# Minibinder variants against a cadherin domain

The target is a cadherin domain of human cadherin EGF LAG seven-pass G-type receptor 3.

Target sequence: SEKRYVAQVREDVRPHTVVLRVTATDRDKDANGLVHYNIISGNSRGHFAIDSLTGEIQVVAPLDFEAEREYALRIRAQDAGRPPLSNNTGLASIQVVDINDHIPIF

Starting binder sequence: SKREARLFLRAVRSLARTAIYDGDYDVDEFIEMVKRIMEYYNFSKKQKKKVLKFARKEFKKALKKYLKELKLKLNQ

A model of the two together, with the target as the first chain:
């Protein structure tokens, strides 16, 4: 019942590249329309950051296909009201692509 | 660059909040993670000092907010 996102990212991605955007789609969306996004699990080495207002997930530390090929990030979108009216989670699966998949041109 | 440092500060705020959700309440462990990530960037000594000071502040702020919200839930 939680929303799922899938994205692929090359291991040579530059820092601050946005790889995925999560969006709360619950229409009971508080009266003000504001939500705050946080990564709540799966990011123990600190490779990703999320913009709390836009839901854009960016890479902030280098990726290495040989070290880890997939990240499963749990994202919480919480109503900014007090008290919060809604609280939703999603799962973002980010797969690392090996840059050696290209055949060089001679 | 100054722009890259500013962008990184926003990332640090996100990382601090994530650390709290992961149950990491040790600011020193968080700072060590930030230091490791900064090794991939070309920040000056002044920029590194500014980032680490900001990181400590953001971690403590996130922890205080989390504990306040937890206390409110337990009282309701």
């Amino acid at each position: 019942s939680e929303k799922r996102y899938v994205a692929q990212v090359r291991e040579d991605v530059r820092p601050h590249t946005v790889v995925l955007r999560v969006t709360a789609t619950d229409r009971d969306k508080d009266a003000n329309g504001l939500v705050h996004y946080n990564i709540i699990s799966g990011n123990s080495r600190g490779h990703f950051a999320i913009d709390s207002l836009t839901g854009e997930i960016q890479v902030v530390a280098p990726l290495d296909f040989e070290a880890e090929r997939e990240y499963a990030l749990r994202i919480r979108a919480q109503d900014a009201g007090r008290p919060p009216l809604s609280n939703n989670t999603g799962l973002a699966s980010i797969q690392v692509v090996d840059i050696n998949d290209h055949i060089p041109i001679f | 660059s100054k722009r890259e440092a500013r962008l990184f500060l926003r990332a640090v705020r996100s990382l601090a909040r994530t650390a709290i959700y992961d149950g990491d309440y040790d600011v020193d462990e968080f700072i060590e993670m930030v230091k490791r990530i900064m090794e991939y960037y070309n920040f000056s000594k002044k920029q590194k000092k500014k980032v680490l000071k900001f990181a400590r502040k953001e971690f403590k702020k996130a922890l205080k907010k989390y504990l306040k919200e937890l206390k409110l839930k337990l009282n309701q």

All structures and binding changes described here come from a computational model and are not measurements.

## Helix 1 and the binder's loops

The first variant makes the edit T18S in helix 1, where the threonine rests against target I39 and hydrogen-bonds to its backbone. This is predicted to strengthen binding, and the variant becomes the best design so far. The serine bonds to target N43 instead, and binder L15 gains contact with target V60. Removing the methyl group may let the helix settle more comfortably against the target.

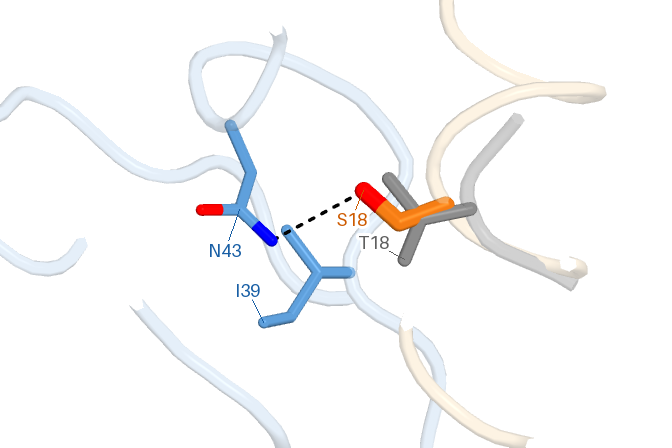
T18S beside target I39 and N43, with the old side chain in gray, the new one in orange and target residues in blue. Dashes in these pictures mark polar contacts in a single prediction; the text follows the consensus of the predictions, so the two can differ.

The next variant combines R17Q, Y21R and Y41E. Binder R17 only grazes target N38 and S52, whereas Y21 lies against target N38, I40 and R76 and hydrogen-bonds to the arginine. Binder Y41 touches target P15 and H16 and bonds to the V60 backbone. Predicted binding is much weaker, and the edits are dropped. No reliable pose emerges, but exchanging both aromatic rings for charged groups is a plausible cause, especially with a new arginine near target R76.

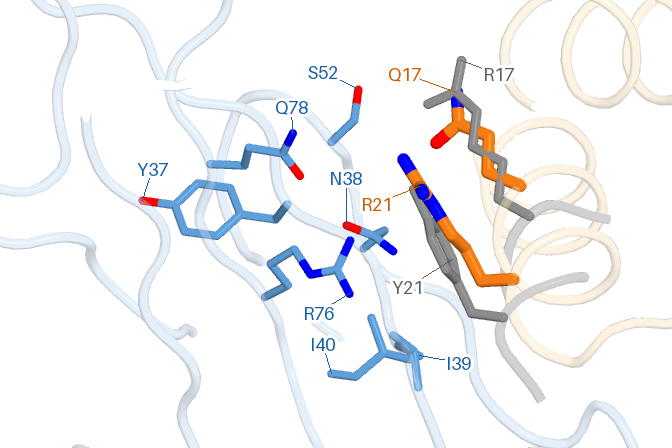
Y21R and R17Q with target N38, I40, S52 and R76.

R10K, D22G and K64R follow together. Of the old residues, only D22 holds a steady contact, a hydrogen bond to the backbone of target S44. The variant outperforms the best design so far in silico, and all three edits are carried forward. Binder K10 brushes target D51, G22 brushes target I40, and R64 stays clear. These contacts do not explain the gain, although glycine may ease the turn out of helix 1.

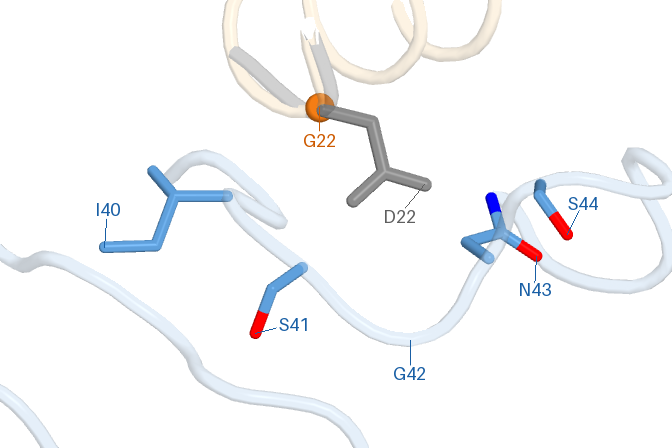
D22G beside the target segment from I40 to S44.

K10M, S14D and R17K all lie in helix 1. Binder S14 sits against target A49 and hydrogen-bonds to the I50 backbone, while K10 skims target D51 and R17 skims target N38, I39 and S52. The combination is predicted to bind far worse and is discarded. The aspartate loses the backbone bond and brings a negative charge close to target D51, just as the nearby lysine is removed. Repulsion probably contributes, though the edits are not tested separately.

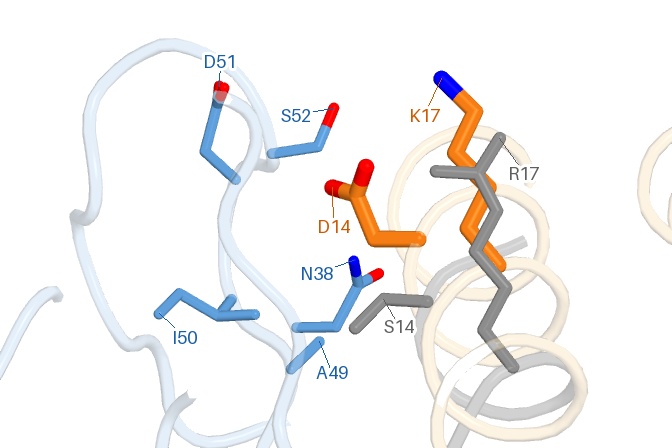
S14D and R17K with target N38, A49, I50, D51 and S52.

L15H alone replaces a leucine that lies against target G46 and V60. It is predicted to weaken binding sharply, so the leucine stays. The histidine hydrogen-bonds to the backbone of target G46 and F48 but loses V60, and binder S14 and Y21 lose their contacts with target A49 and I40, respectively. The new bonds apparently cannot compensate for placing a polar ring where an aliphatic side chain fits.

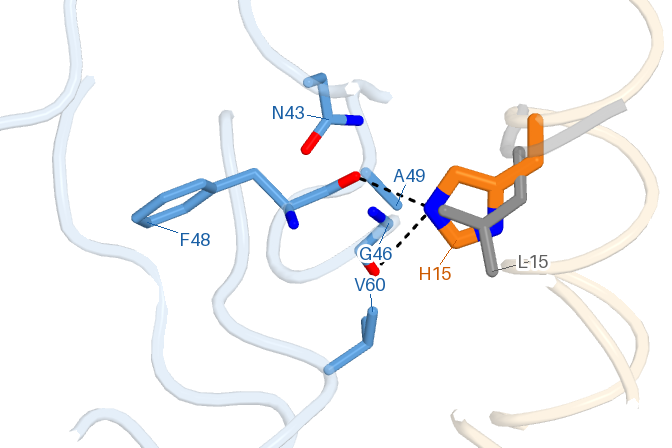
L15H among target G46, F48, A49 and V60.

E4H alters a residue near the start of helix 1 that makes only glancing contact with target H16. Predicted binding is essentially unchanged, and the edit is not kept. The histidine finds no lasting partner, suggesting that this position contributes little.

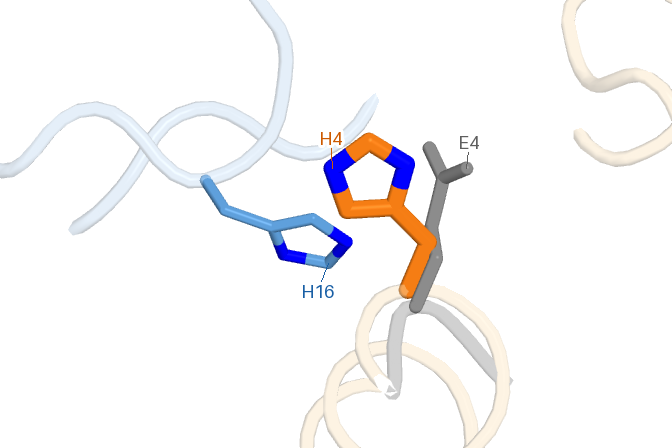
E4H near target H16.

Another variant carries K10D, L15I, R17K and Y41F. Binder K10 and R17 are marginal contacts, L15 touches target G46 and V60, and Y41 lies on target P15 while bonding to the V60 backbone. This set underperforms badly in silico and is rejected. Without a dependable pose, the cause is uncertain. Phenylalanine lacks the tyrosine's hydrogen-bonding hydroxyl, isoleucine branches closer to the helix backbone than leucine does, and aspartate could repel target D51.

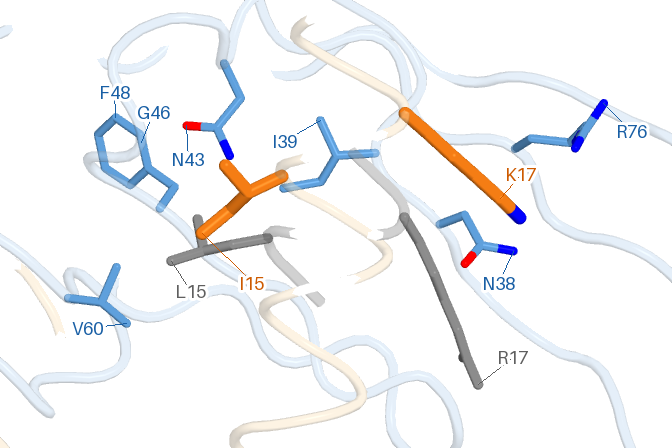
L15I and R17K with target N38, I39, G46, F48 and V60.

## Helix 2 and its neighbors

I37K and Y40W in helix 2 are joined by E69K in helix 3. Binder I37 covers target G46 and A61, Y40 leans on target P62, and E69 forms a salt bridge with target R76. Predicted binding is far weaker, and none of the edits is retained. Binder K37 bonds to the backbone of target R45 and G46 but leaves A61, while W40 spreads over target R14, P15 and V59 through P62. Binder Y41 loses its backbone bond, and K69 faces the like-charged target R76. Charge at a nonpolar site, crowding and repulsion could each outweigh the tryptophan's broader contact.

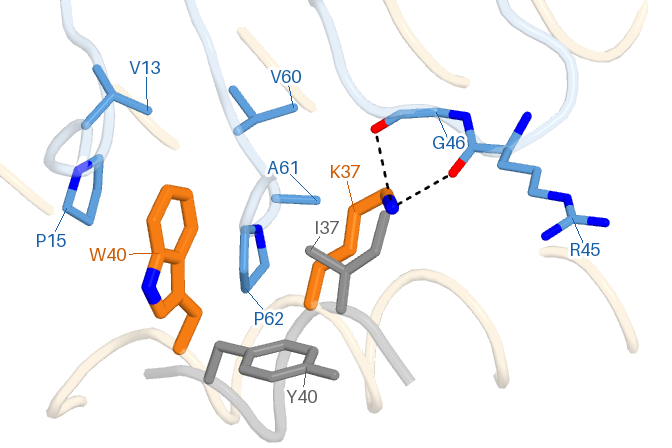
Y40W and I37K with target P15, R45, G46, V60, A61 and P62.

S18L, Y21W and I37W each enlarge a contact residue. Binder S18 bonds to target N43, Y21 meets target N38, I40 and R76, and I37 meets target G46 and A61. The variant is predicted to bind much worse and is set aside. Its placement on the target is uncertain. Leucine at 18 or tryptophan at 37 may be too bulky for positions so near the target's backbone, but no edit is isolated.

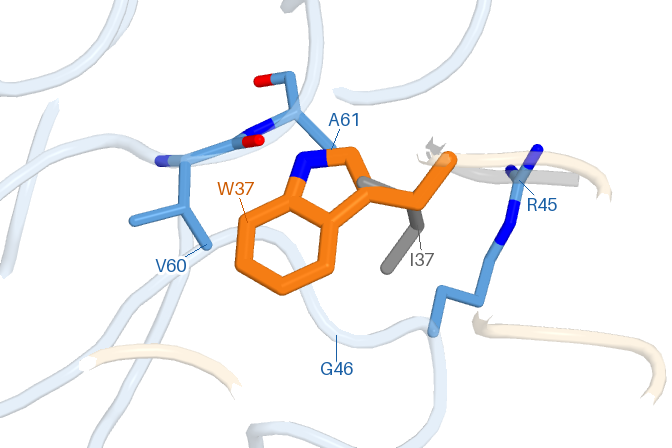
I37W laid onto the earlier design's pose, with target R45, G46, V60 and A61.

S14F, S18K and R36V replace hydrogen-bonding residues: S14 bonds to the backbone of target I50, S18 to target N43, and R36 to the backbone of target R45. Together they are predicted to weaken binding greatly, leaving the best design so far unchanged. The model cannot place the binder with confidence. Phenylalanine and valine cannot make side-chain hydrogen bonds, and the larger residues at 14 and 18 may hold helix 1 away from the target.

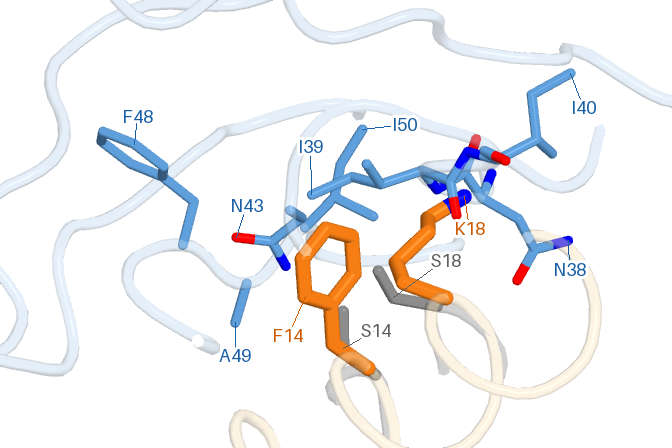
S14F and S18K laid onto the earlier design's pose, with target I39, N43, A49 and I50.

## Helix 3 and the edges of the interface

K57R changes a helix 3 lysine with no stable target contact. The variant performs about the same in silico and is not adopted. The arginine likewise stays off the target and preserves the charge, so little effect is expected.

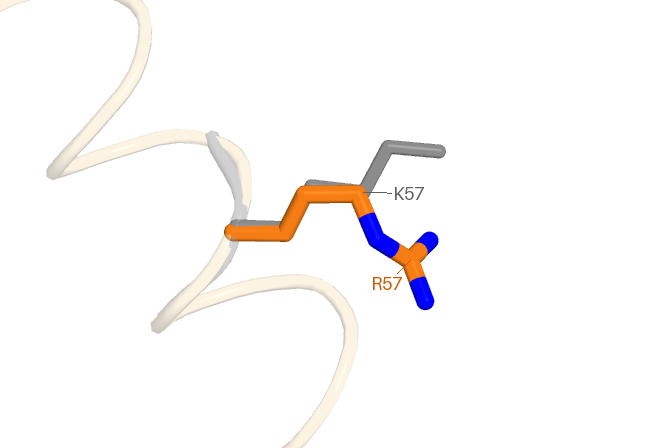
K57R, with no target residue close enough to be drawn.

L7N, S14D, Y41D and E69A are then combined. Binder L7 touches target H16, S14 and Y41 bond to the backbone of target I50 and V60, respectively, and E69 pairs with target R76. Predicted binding is markedly weaker, and the variant is abandoned. Binder N7 still reaches target H16, but the pose shifts: both backbone bonds vanish, D41 and A69 have no steady partners, and L15 leaves target G46 and V60. The aspartates at 14 and 41 are plausible culprits, since both replace residues that appear to anchor the binder.

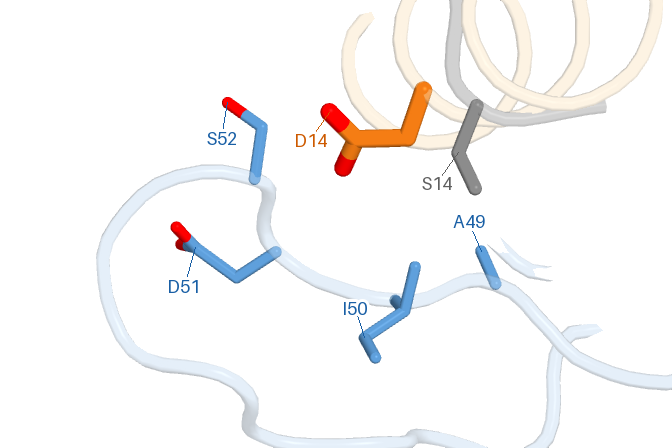
S14D with target A49, I50, D51 and S52.

E69A appears again, now with I20A, E32K and N42P. Only E69 has a persistent target contact, its salt bridge with target R76. This variant is predicted to bind better and becomes the best design so far, with all four edits retained. Binder A69 rests against target L85, while A20, K32 and P42 remain off the target. The backbone at binder R17 and S18 now bonds to target N38, and S18 trades target N43 for the I39 backbone. The salt bridge is evidently dispensable here. A nonpolar partner for target L85 or a loop stiffened by proline may help, but the credit cannot be assigned.

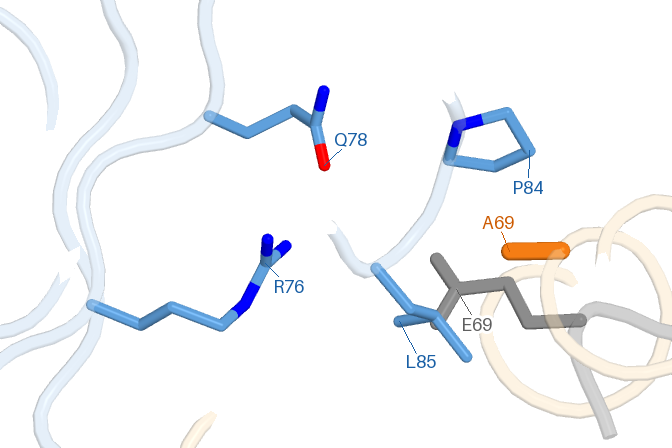
E69A with target R76, Q78, P84 and L85.

L7Y and M33K are next paired with the reversions S18T and P42N. Binder L7 contacts target H16, M33 lies along target R45, S18 bonds to target N38 and I39, and P42 has no steady partner. The set is predicted to weaken binding severely and is dropped. It yields no trustworthy pose. Because T18 and N42 both occur in the starting complex, suspicion falls more on the bulky tyrosine and on a lysine that could repel target R45.

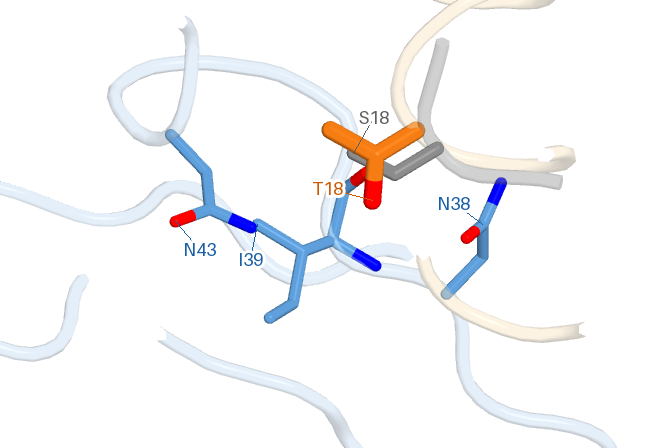
S18T laid onto the earlier design's pose, with target N38, I39 and N43.

K73A shortens a helix 3 lysine that lies against target L85. Predicted binding stays about level, and K73 is kept. Alanine still reaches the leucine, which suggests that this contact needs neither a long side chain nor a charge.

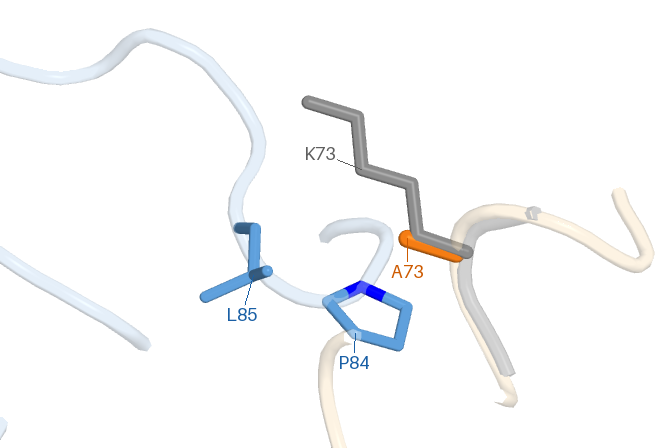
K73A beside target P84 and L85.

## Helix 1 and the flanking surfaces

E4Q, S14W and Y21H form the next variant. Binder E4 grazes target H16, S14 touches target A49 and bonds to the I50 backbone, and Y21 rests on target I40 and R76. The variant underperforms by a wide margin in silico and is not carried forward. Binder Q4 remains peripheral, and H21 trades the tyrosine's partners for target N38. The tryptophan spans target A49, I50, D51 and Q58 but loses the backbone bond, while binder L15 leaves target G46 and R17 loses its bond to target N38. Extra bulk at 14 may displace the helix.

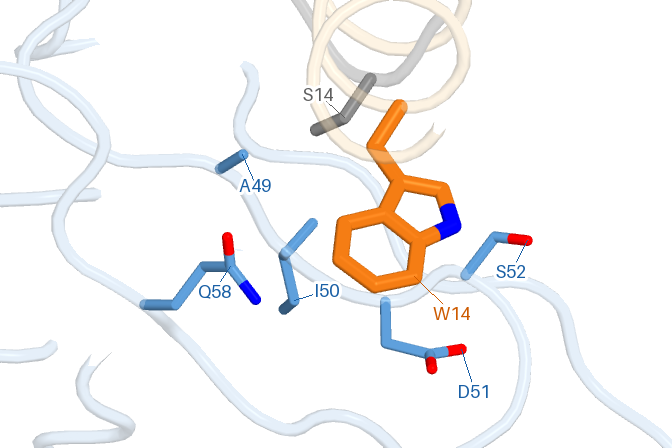
S14W with target A49, I50, D51, S52 and Q58.

A11I enlarges an alanine that faces target V60. It is predicted to leave binding much as it was, and the alanine is retained. Isoleucine keeps V60 and adds target Q58, while binder Y40 gains target A61. There seems to be room for a larger nonpolar group, but no clear reward for it.

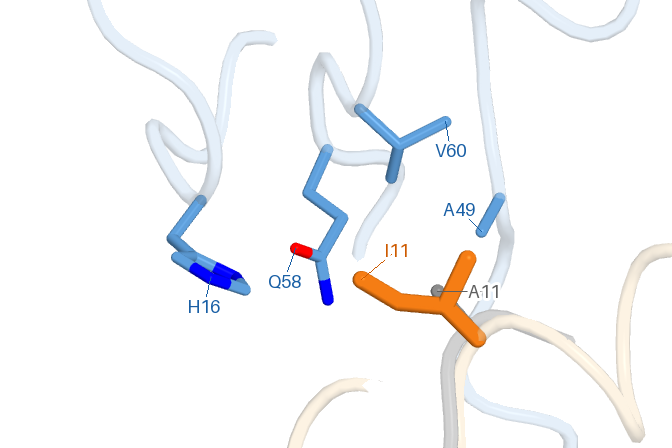
A11I with target H16, A49, Q58 and V60.

A11E puts glutamate at the same position opposite target V60. Predicted binding is far weaker, and the edit is discarded. No convincing pose is found. Since isoleucine is tolerated, the likely problem is a charge pressed against a nonpolar surface, more than size.

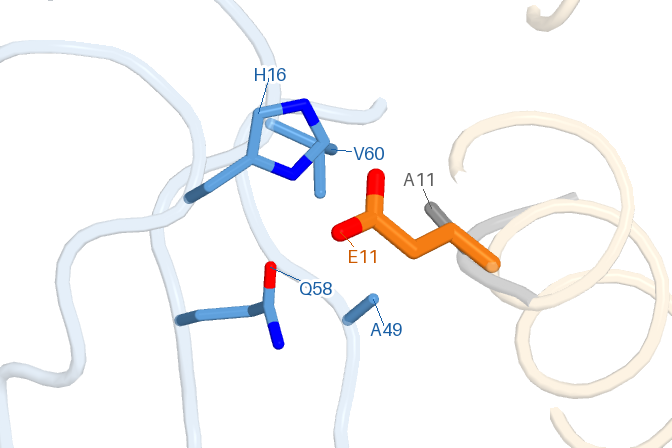
A11E with target H16, A49, Q58 and V60.

Y21W, L72W and K73M act on the surface around target L85. Binder Y21 contacts target I40 and R76, L72 lightly touches target P84, and K73 meets L85 itself. The variant is predicted to bind about equally well, and the edits are not taken up. Binder W21 keeps the tyrosine's partners and adds target L85, W72 covers target P83 and P84, and M73 stays on L85. The added nonpolar contact brings no net predicted gain, perhaps because this edge is exposed to solvent.

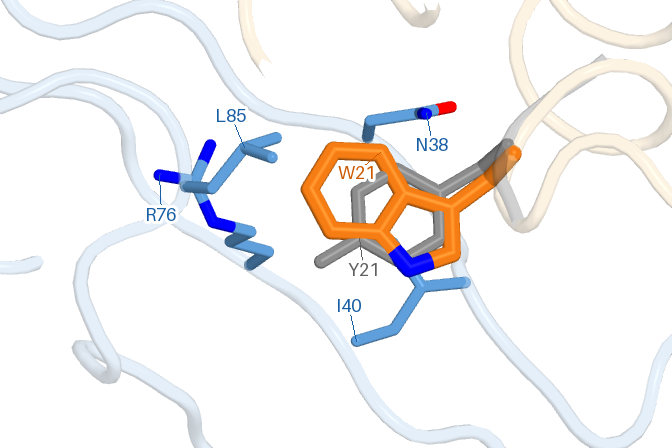
Y21W with target N38, I40, R76 and L85.

## What the target favors

The best design overall carries R10K, T18S, I20A, D22G, E32K, N42P, K64R and E69A. It is predicted to bind far better than the starting design, and its interface is modelled with confidence.

Final binder sequence: SKREARLFLKAVRSLARSAAYGGDYDVDEFIKMVKRIMEYYPFSKKQKKKVLKFARKEFKKALRKYLKALKLKLNQ

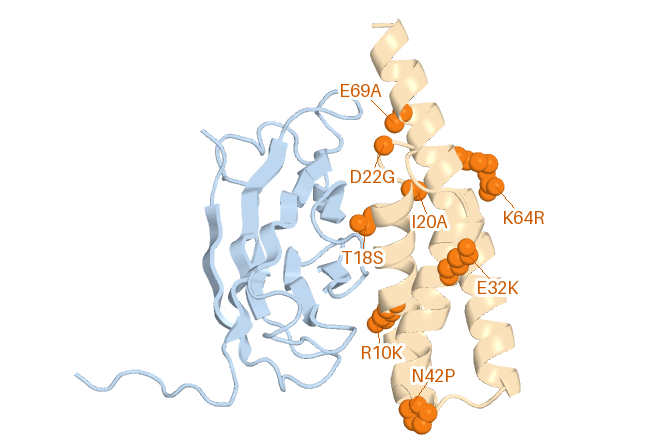
The final complex, with the target in pale blue, the binder in pale orange and side chains that differ from the start as orange spheres.

The predictions favor small hydroxyl side chains where helix 1 meets the target's strands: binder S14 bonds to the backbone of target I50, and S18 to that of I39. Around target G46, V60 and A61 they favor nonpolar residues, with leucine at binder position 15, isoleucine at 37, and alanine or isoleucine at 11. Single edits support this most directly at 11 and 15.

Aromatic residues flank this center. Binder Y41 covers target P15 and bonds to the V60 backbone, Y40 meets target P62, and Y21, where tryptophan can also fit, meets target I40 and R76. Binder L7 and M33 rest on target H16 and R45, respectively, while Y66, A69, L70 and K73 gather around target L85. Evidence for these positions comes largely from contacts and combined edits.

The predictions disfavor charge or polar rings in the nonpolar center and, less directly, bulk at binder positions 14 and 18, acids near target D51, and bases near target R45 or R76. Binder positions 4, 57 and 73 tolerate the edits tried. Extra contacts alone do not bring stronger predicted binding, particularly when they come at the cost of hydrogen bonds to the target's backbone.